The starting design was a 124-residue nanobody directed against a bacterial DUF2442 domain-containing protein. It sat with CDR1 and CDR2 against the target's β-strands and CDR3 along a neighboring loop. All structures and outcomes described here came from computational prediction, and none was measured experimentally.

Target sequence: MNFSTIEIETPDIVQVAINEEDLTVELSDGRTITVPIAWFPRLVHATERERANWRLIAGGKGIHWPDLDEDISVQALILGKPSQESPESLKKWLDSHKKKT

Starting nanobody: QVQLVESGGGLVQPGGSLRLSCAASGFTFSIYEMGWFRQDPGKEREFVAALSGSGRLPAYADSVKGRFTISRDNAKNTLYLQMNNPKPEDTAVYYCARRDEPTGNYDAGTFDYWGQGTQVTVSS

Here is the predicted structure of the unmutated complex.
Amino acid sequence: MNFSTIEIETPDIVQVAINEEDLTVELSDGRTITVPIAWFPRLVHATERERANWRLIAGGKGIHWPDLDEDISVQALILGKPSQESPESLKKWLDSHKKKT
Amino acid sequence: QVQLVESGGGLVQPGGSLRLSCAASGFTFSIYEMGWFRQDPGKEREFVAALSGSGRLPAYADSVKGRFTISRDNAKNTLYLQMNNPKPEDTAVYYCARRDEPTGNYDAGTFDYWGQGTQVTVSS
Repeated sequence: MNFSTIEIETPDIVQVAINEEDLTVELSDGRTITVPIAWFPRLVHATERERANWRLIAGGKGIHWPDLDEDISVQALILGKPSQESPESLKKWLDSHKKKT
Repeated sequence: QVQLVESGGGLVQPGGSLRLSCAASGFTFSIYEMGWFRQDPGKEREFVAALSGSGRLPAYADSVKGRFTISRDNAKNTLYLQMNNPKPEDTAVYYCARRDEPTGNYDAGTFDYWGQGTQVTVSS
């Protein structure tokens, strides 16, 4: 069941809160979604400052962390999809990121 | 016209309490994140607390965590700051502010509208 993508109408993210354990978003339809940051390994390995440095993108359809080069879509949060990053990609990022931090 | 009007400031003794209010008008209050800042003479405005439009997601500066509580009543278009156990270093002019776009950065430059401020003085 892998069709050419038809954009599903999703609510916008209107607020984000993040700490060492959880990522929480508020949605424009009144829902609040909280997921473990362990779903997104780059967030786990980030410093508190790096995790806090986020911005909304695409009118609230996603969250971007410039320091981590990480994007999380509202659709992934609604569908309960953790990071799809391969272990090899994560390891390369960790090696490069740890040297820079 | 966006208007933010703070009230409830005054003199308080250490260990007491004070509740600040911010009456908002001229915009749909419930959809905007709101914040409290404070300023000493000759210094930049310092972030104190912020609260999401729904009232569910607060943020606090480390210096006030556990002592101050931000809240809002969207039916009354009012933002609150409950100041418990205030210290002399909490003495400042307190400002209510509105944010038009959420971000993880609580610098004063990310807020677009401000009240006139209300003085809080904690006796030493």

Residues are numbered sequentially along each chain, not by an antibody scheme. In CDR1, Glu33 hydrogen-bonded to target Gln15. In CDR2, Ser52 rested against that glutamine, Ser54 and Arg56 hydrogen-bonded to target Glu26 and Thr32 respectively, and Leu57 lay across target Gln15, Ala17 and Glu26. In CDR3, Pro102 touched target Leu56, while Thr103 and Gly104 hydrogen-bonded to the backbone of target Trp54.

The first round, Leu57→Glu, was disfavored by the calculation. Leucine had covered target Gln15, Ala17 and Glu26, whereas the variant had no reliable pose. Placing a carboxylate beside the target's Glu26 probably introduced repulsion.

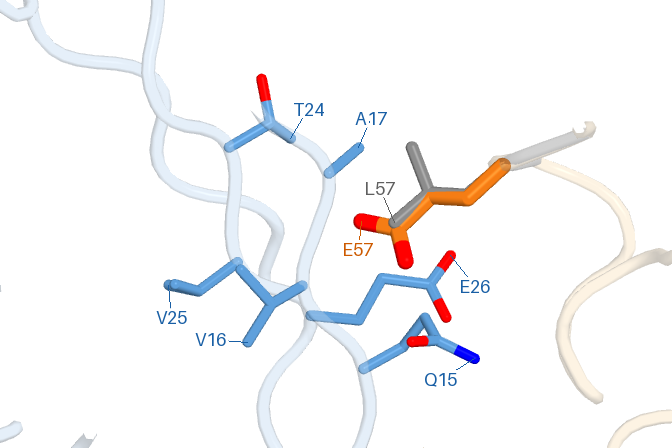
Leu57→Glu overlaid on the earlier pose near target Gln15, Ala17 and Glu26, with the old side chain gray, the new one orange and target residues blue. Here and below, any dashes link polar atoms that lie close in one sampled model; a bond that most other predictions lack is treated as absent in the text.

Leu57→His was strongly disfavored. No dependable binding mode emerged, and the small polar ring may have been a poor substitute for leucine's nonpolar contact with the target strands.

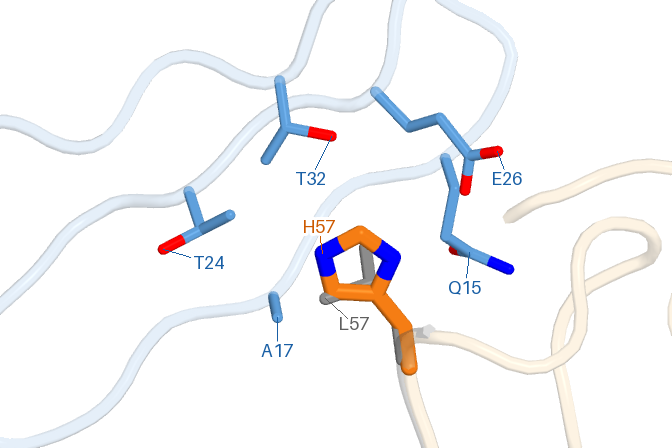
Leu57→His near target Gln15, Ala17 and Glu26.

The pair Leu57→Phe/Gly104→Leu was predicted to destabilize the complex greatly. It altered both the CDR2 packing residue and the glycine bonded to target Trp54. With the pose uncertain, neither swap could be singled out.

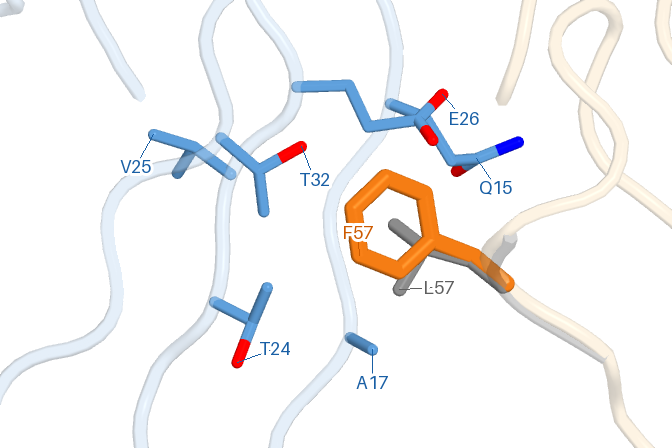
Leu57→Phe overlaid on the earlier pose near target Gln15, Ala17 and Glu26.

The calculation also strongly disfavored Ser54→Asn/Gly104→Asp, for which it could not settle on a pose. Both original residues had made hydrogen bonds, to target Glu26 and Trp54 respectively. Glycine permits backbone angles that other residues resist, so aspartate may have distorted CDR3.

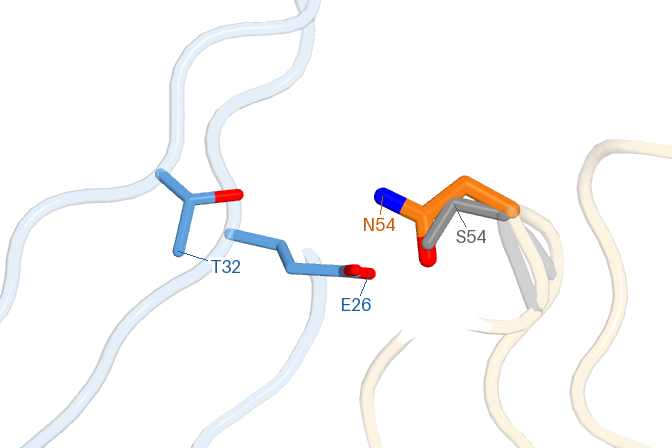
Ser54→Asn overlaid on the earlier pose beside target Glu26 and Thr32.

Glu33→Asp/Arg56→His was predicted to be highly destabilizing and left the docking unresolved. Both swaps shortened side chains, possibly putting their former partners, target Gln15 and Thr32, out of reach.

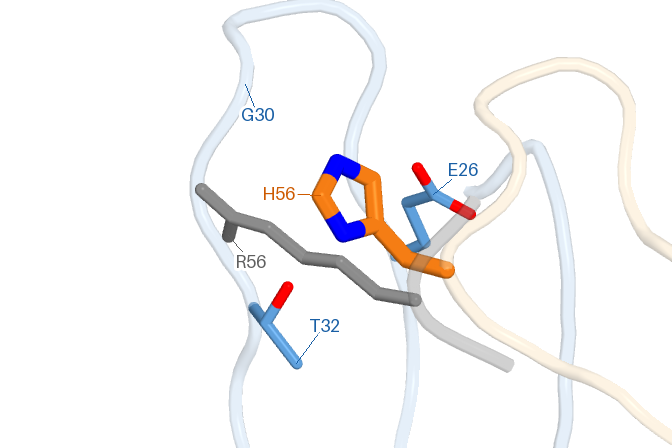
Arg56→His near target Glu26, Gly30 and Thr32.

In the next round, Ser52→Asn/Gly104→Leu was heavily disfavored, again without a credible pose. Asparagine added bulk where serine had met target Gln15, although the accompanying loss of the CDR3 glycine could equally have been responsible.

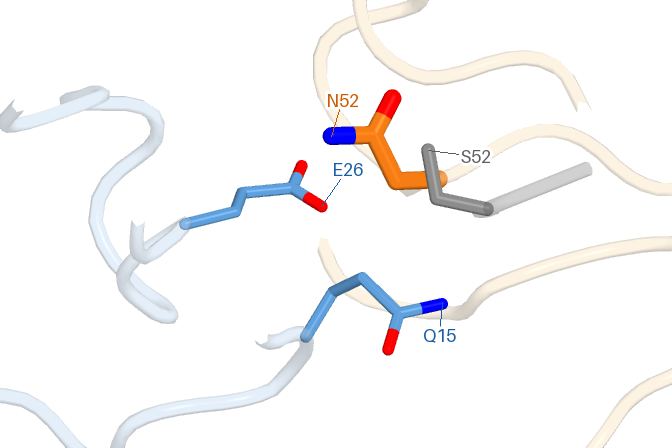
Ser52→Asn beside target Gln15 and Glu26.

A large predicted destabilization followed Ser54→Thr/Leu57→Tyr. Both original residues had contacted target Glu26, and both replacements were bigger. The variant could not be placed reliably, so their separate effects remained unknown.

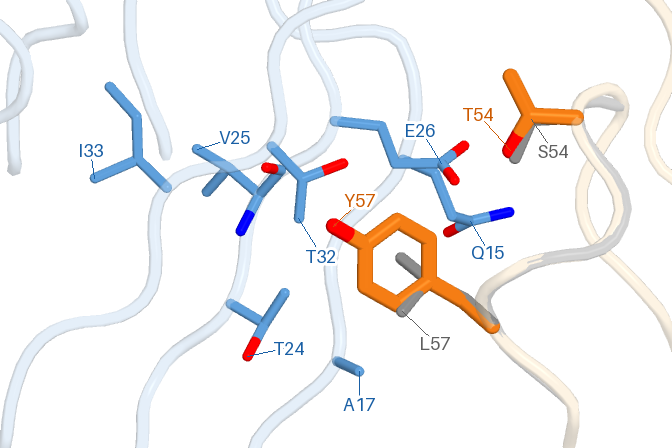
Leu57→Tyr/Ser54→Thr overlaid on the earlier pose near target Gln15, Ala17, Glu26 and Thr32.

Leu57→Val/Gly104→His was likewise strongly disfavored and yielded no trustworthy pose. Valine offered less reach across target Gln15, Ala17 and Glu26, while histidine added a ring at the backbone contact with target Trp54. Either could have mattered.

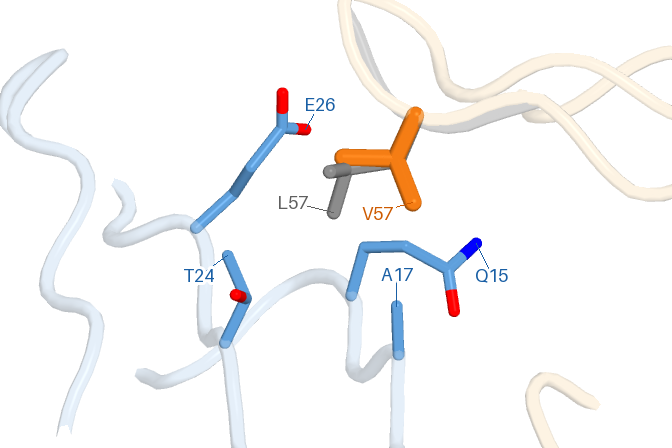
Leu57→Val overlaid on the earlier pose near target Gln15, Ala17 and Glu26.

The single swap Arg56→Asp was predicted to destabilize the complex. Arginine had reached target Thr32, but the variant's position was uncertain. Aspartate was probably too short for that bond and poorly suited to the vicinity of the target's acidic Glu26.

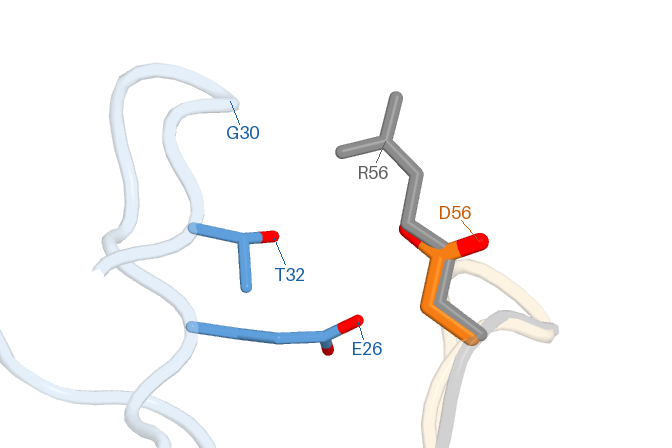
Arg56→Asp overlaid on the earlier pose near target Glu26, Gly30 and Thr32.

Arg56→Lys/Asn105→Leu was strongly favored by the calculation and became the current lead. Lysine kept the positive charge but bonded to the backbone of target Gly30 instead of to Thr32. In CDR3, Asn105 had made no consistent contact, whereas leucine nestled against target Arg49, Ala52 and Asn53, at a helix and its adjoining loop. This added nonpolar contact plausibly helped, although neither swap was tested alone. The interface also shifted: Gly104 exchanged its backbone partner, target Trp54, for Ala52, and Leu57 retained only target Gln15.

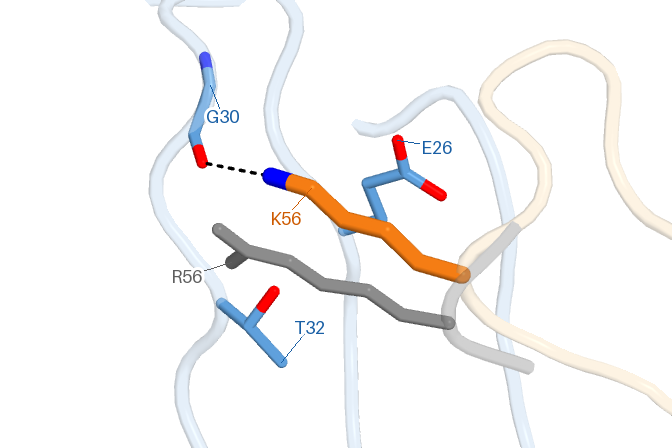
Arg56→Lys near target Glu26, Gly30 and Thr32.

Against this lead, Pro102→Phe/Thr103→Asn was disfavored. Phenylalanine kept proline's contacts with target Trp54 and Leu56 and added Val14 and Gln15. Asparagine, however, merely leaned on target Trp54, without threonine's hydrogen bond to its backbone. The broader contact apparently did not repay the loss of that bond, of proline's rigidity, or of both.

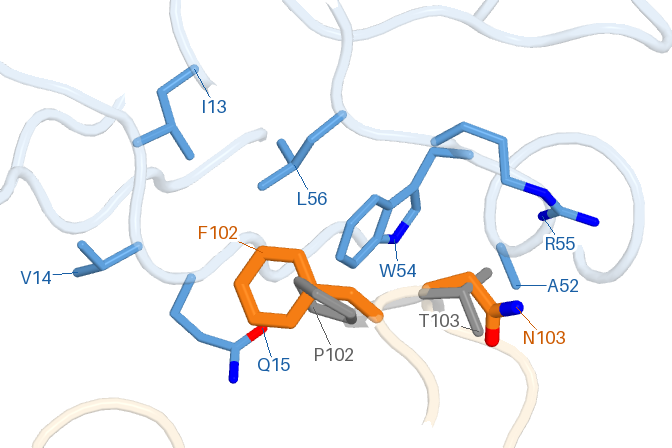
Pro102→Phe/Thr103→Asn near target Val14, Gln15, Trp54 and Leu56.

Ser54→Asn, made alone, was predicted to destabilize the complex severely. Serine had hydrogen-bonded to target Glu26, and the variant had no secure pose. Asparagine can also donate such a bond, but perhaps its greater length did not fit this version of CDR2.

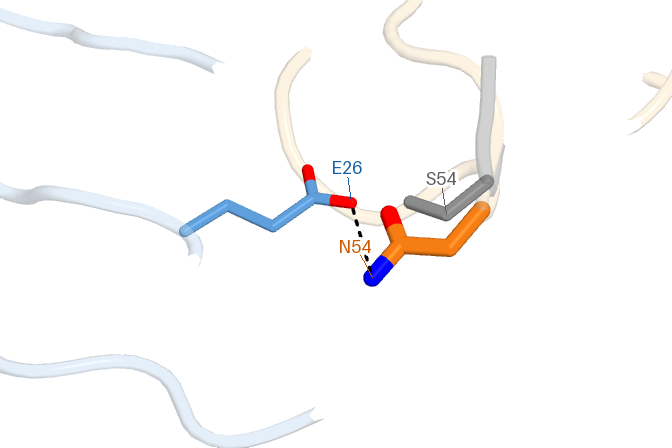
Ser54→Asn beside target Glu26.

The calculation disfavored Thr103→Gly. Threonine's bond to the backbone of target Trp54 dwindled to a glancing contact, and Leu105 lost touch with target Arg49. New hydrogen bonds from Ser52 to target Glu26 and from Gly104 to target Trp54 did not compensate, suggesting that threonine helped hold CDR3 in place.

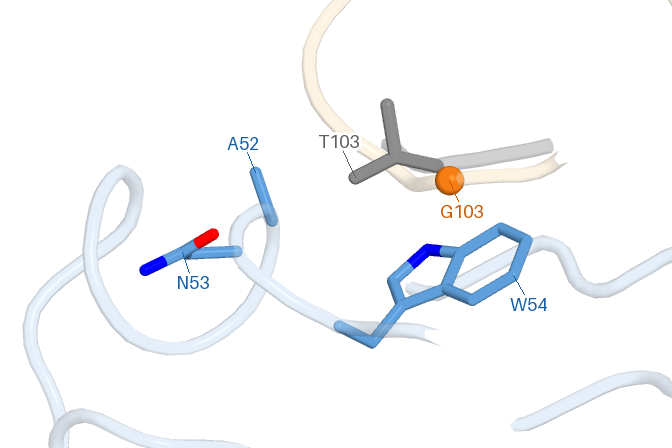
Thr103→Gly beside target Ala52, Asn53 and Trp54.

Tyr32→Val/Leu57→Trp was predicted to stabilize the complex and was carried forward as the current lead. Where leucine had touched only target Gln15, tryptophan spread over Gln15, Ala17 and Thr24 and hydrogen-bonded to Glu26. Its indole combines a broad face with an NH donor, a good match for this surface. Binder position 32 made no lasting contact before or after, so tryptophan was the likelier contributor, though an indirect effect of valine remained possible. Thr103 gained a bond to the backbone of target Ala52, while Glu33 and Lys56 lost theirs to target Gln15 and Gly30.

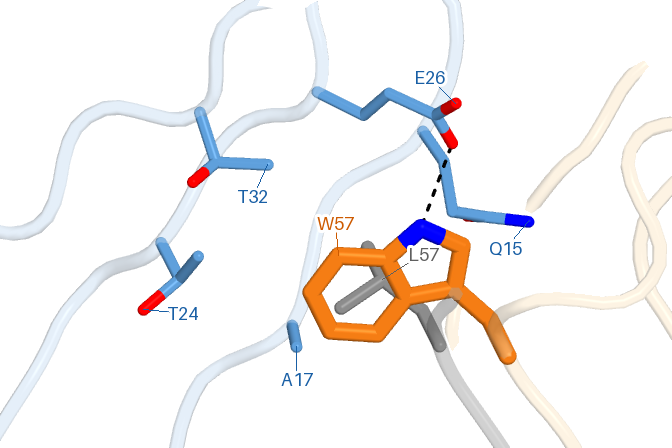
Leu57→Trp near target Gln15, Ala17, Thr24 and Glu26.

Gly104→Ala was strongly disfavored. Glycine had shared a backbone hydrogen bond with target Ala52, and a single added methyl group left no convincing pose. This isolated swap suggested that the position needed glycine's small size or flexibility, consistent with every earlier replacement there.

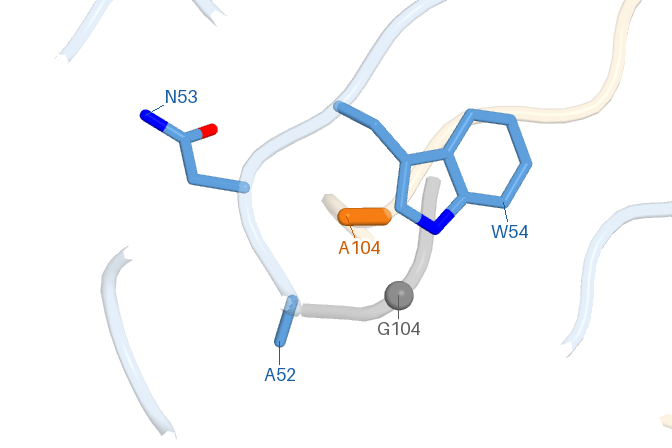
Gly104→Ala beside target Ala52, Asn53 and Trp54.

Ser54→Asn, applied to the current lead, was favored by the calculation and retained. Asparagine hydrogen-bonded to target Glu26 just as serine had, so the contacts alone did not explain the gain. The same swap had been strongly disfavored before Tyr32→Val/Leu57→Trp, which may have repositioned CDR2 to accommodate the longer side chain.

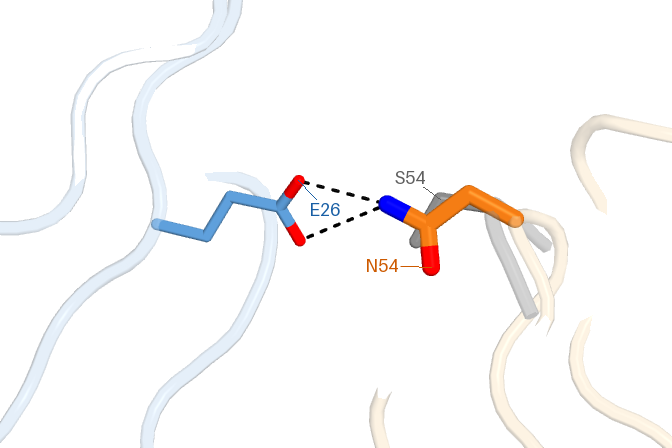
Ser54→Asn next to target Glu26.

Pro102→Ala/Gly104→Asp was predicted to be sharply destabilizing, leaving the pose undetermined. It removed the ring that lay against target Trp54 and Leu56 along with the glycine bonded to target Ala52. Given the result with Gly104→Ala, losing glycine may have been sufficient.

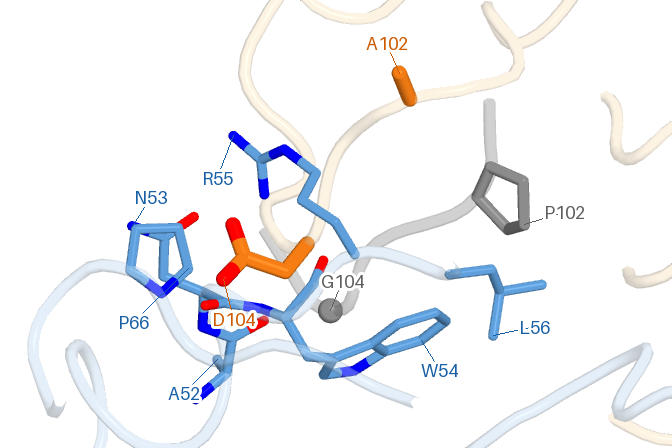
Pro102→Ala/Gly104→Asp overlaid on the earlier pose near target Ala52, Trp54 and Leu56.

Pro102→Val/Thr103→Ser was strongly disfavored. Valine preserved the contacts with target Trp54 and Leu56 and added a backbone bond to the latter. In the lead, however, Thr103 had hydrogen-bonded to target Arg55 and the backbones of Ala52 and Trp54, whereas serine simply rested against Arg55. Gly104 switched from target Ala52 back to Trp54, and target Arg49 lost both its contact with Leu105 and a salt bridge with the binder's Asp107. Together, the swaps seemed to have pulled CDR3 away from the helix.

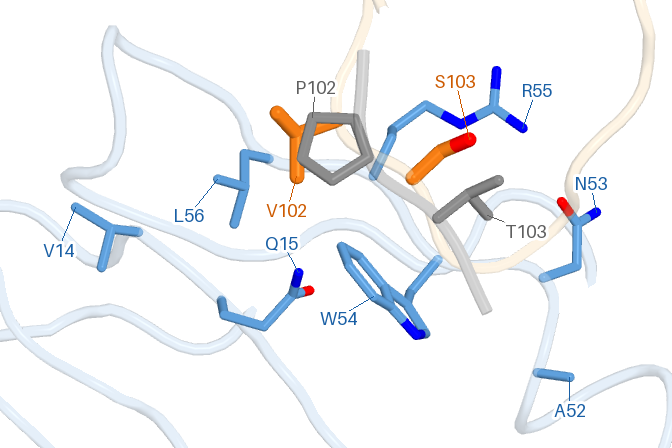
Pro102→Val/Thr103→Ser near target Ala52, Trp54, Arg55 and Leu56.

The best design overall therefore carried Tyr32→Val/Ser54→Asn/Arg56→Lys/Leu57→Trp/Asn105→Leu. The calculation strongly favored it over the starting nanobody and modelled its interface with confidence.

Final nanobody: QVQLVESGGGLVQPGGSLRLSCAASGFTFSIVEMGWFRQDPGKEREFVAALSGNGKWPAYADSVKGRFTISRDNAKNTLYLQMNNPKPEDTAVYYCARRDEPTGLYDAGTFDYWGQGTQVTVSS

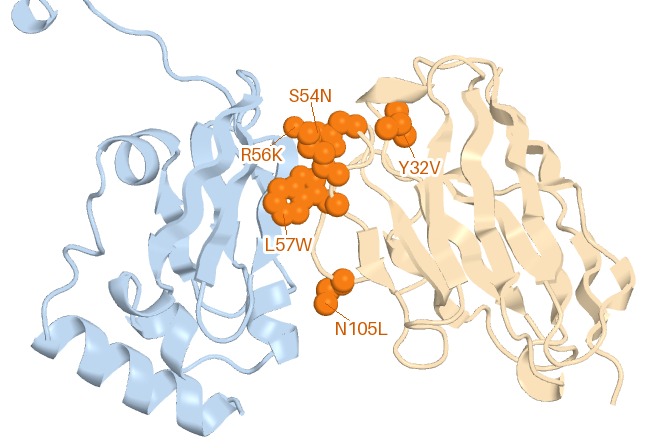
The whole final complex, with the target pale blue, the binder pale orange and side chains that differ from the start shown as orange spheres.

The predictions favored a binder that gripped two patches. On the strands, target Glu26 was best met by donors and positive charge: hydrogen bonds from Asn54 and Trp57, and a salt bridge from Lys56. Trp57 also covered target Gln15, Ala17 and Thr24, and asparagine at binder position 54 was favored only once Trp57 and Val32 were present. At the helix and loop, the predictions favored rigid Pro102 against target Trp54 and Leu56, Thr103 bonded to target Ala52, Trp54 and Arg55, and Gly104 backbone to backbone with target Ala52. Nonpolar Leu105 lay against target Arg49, Ala52 and Asn53, and acidic Asp107 paired with that arginine. The calculation argued against acidic residues at binder positions 56 and 57, histidine at 57, any side chain tried at 104, and swaps that gave up Thr103's hydrogen bonds, even when they added contacts elsewhere.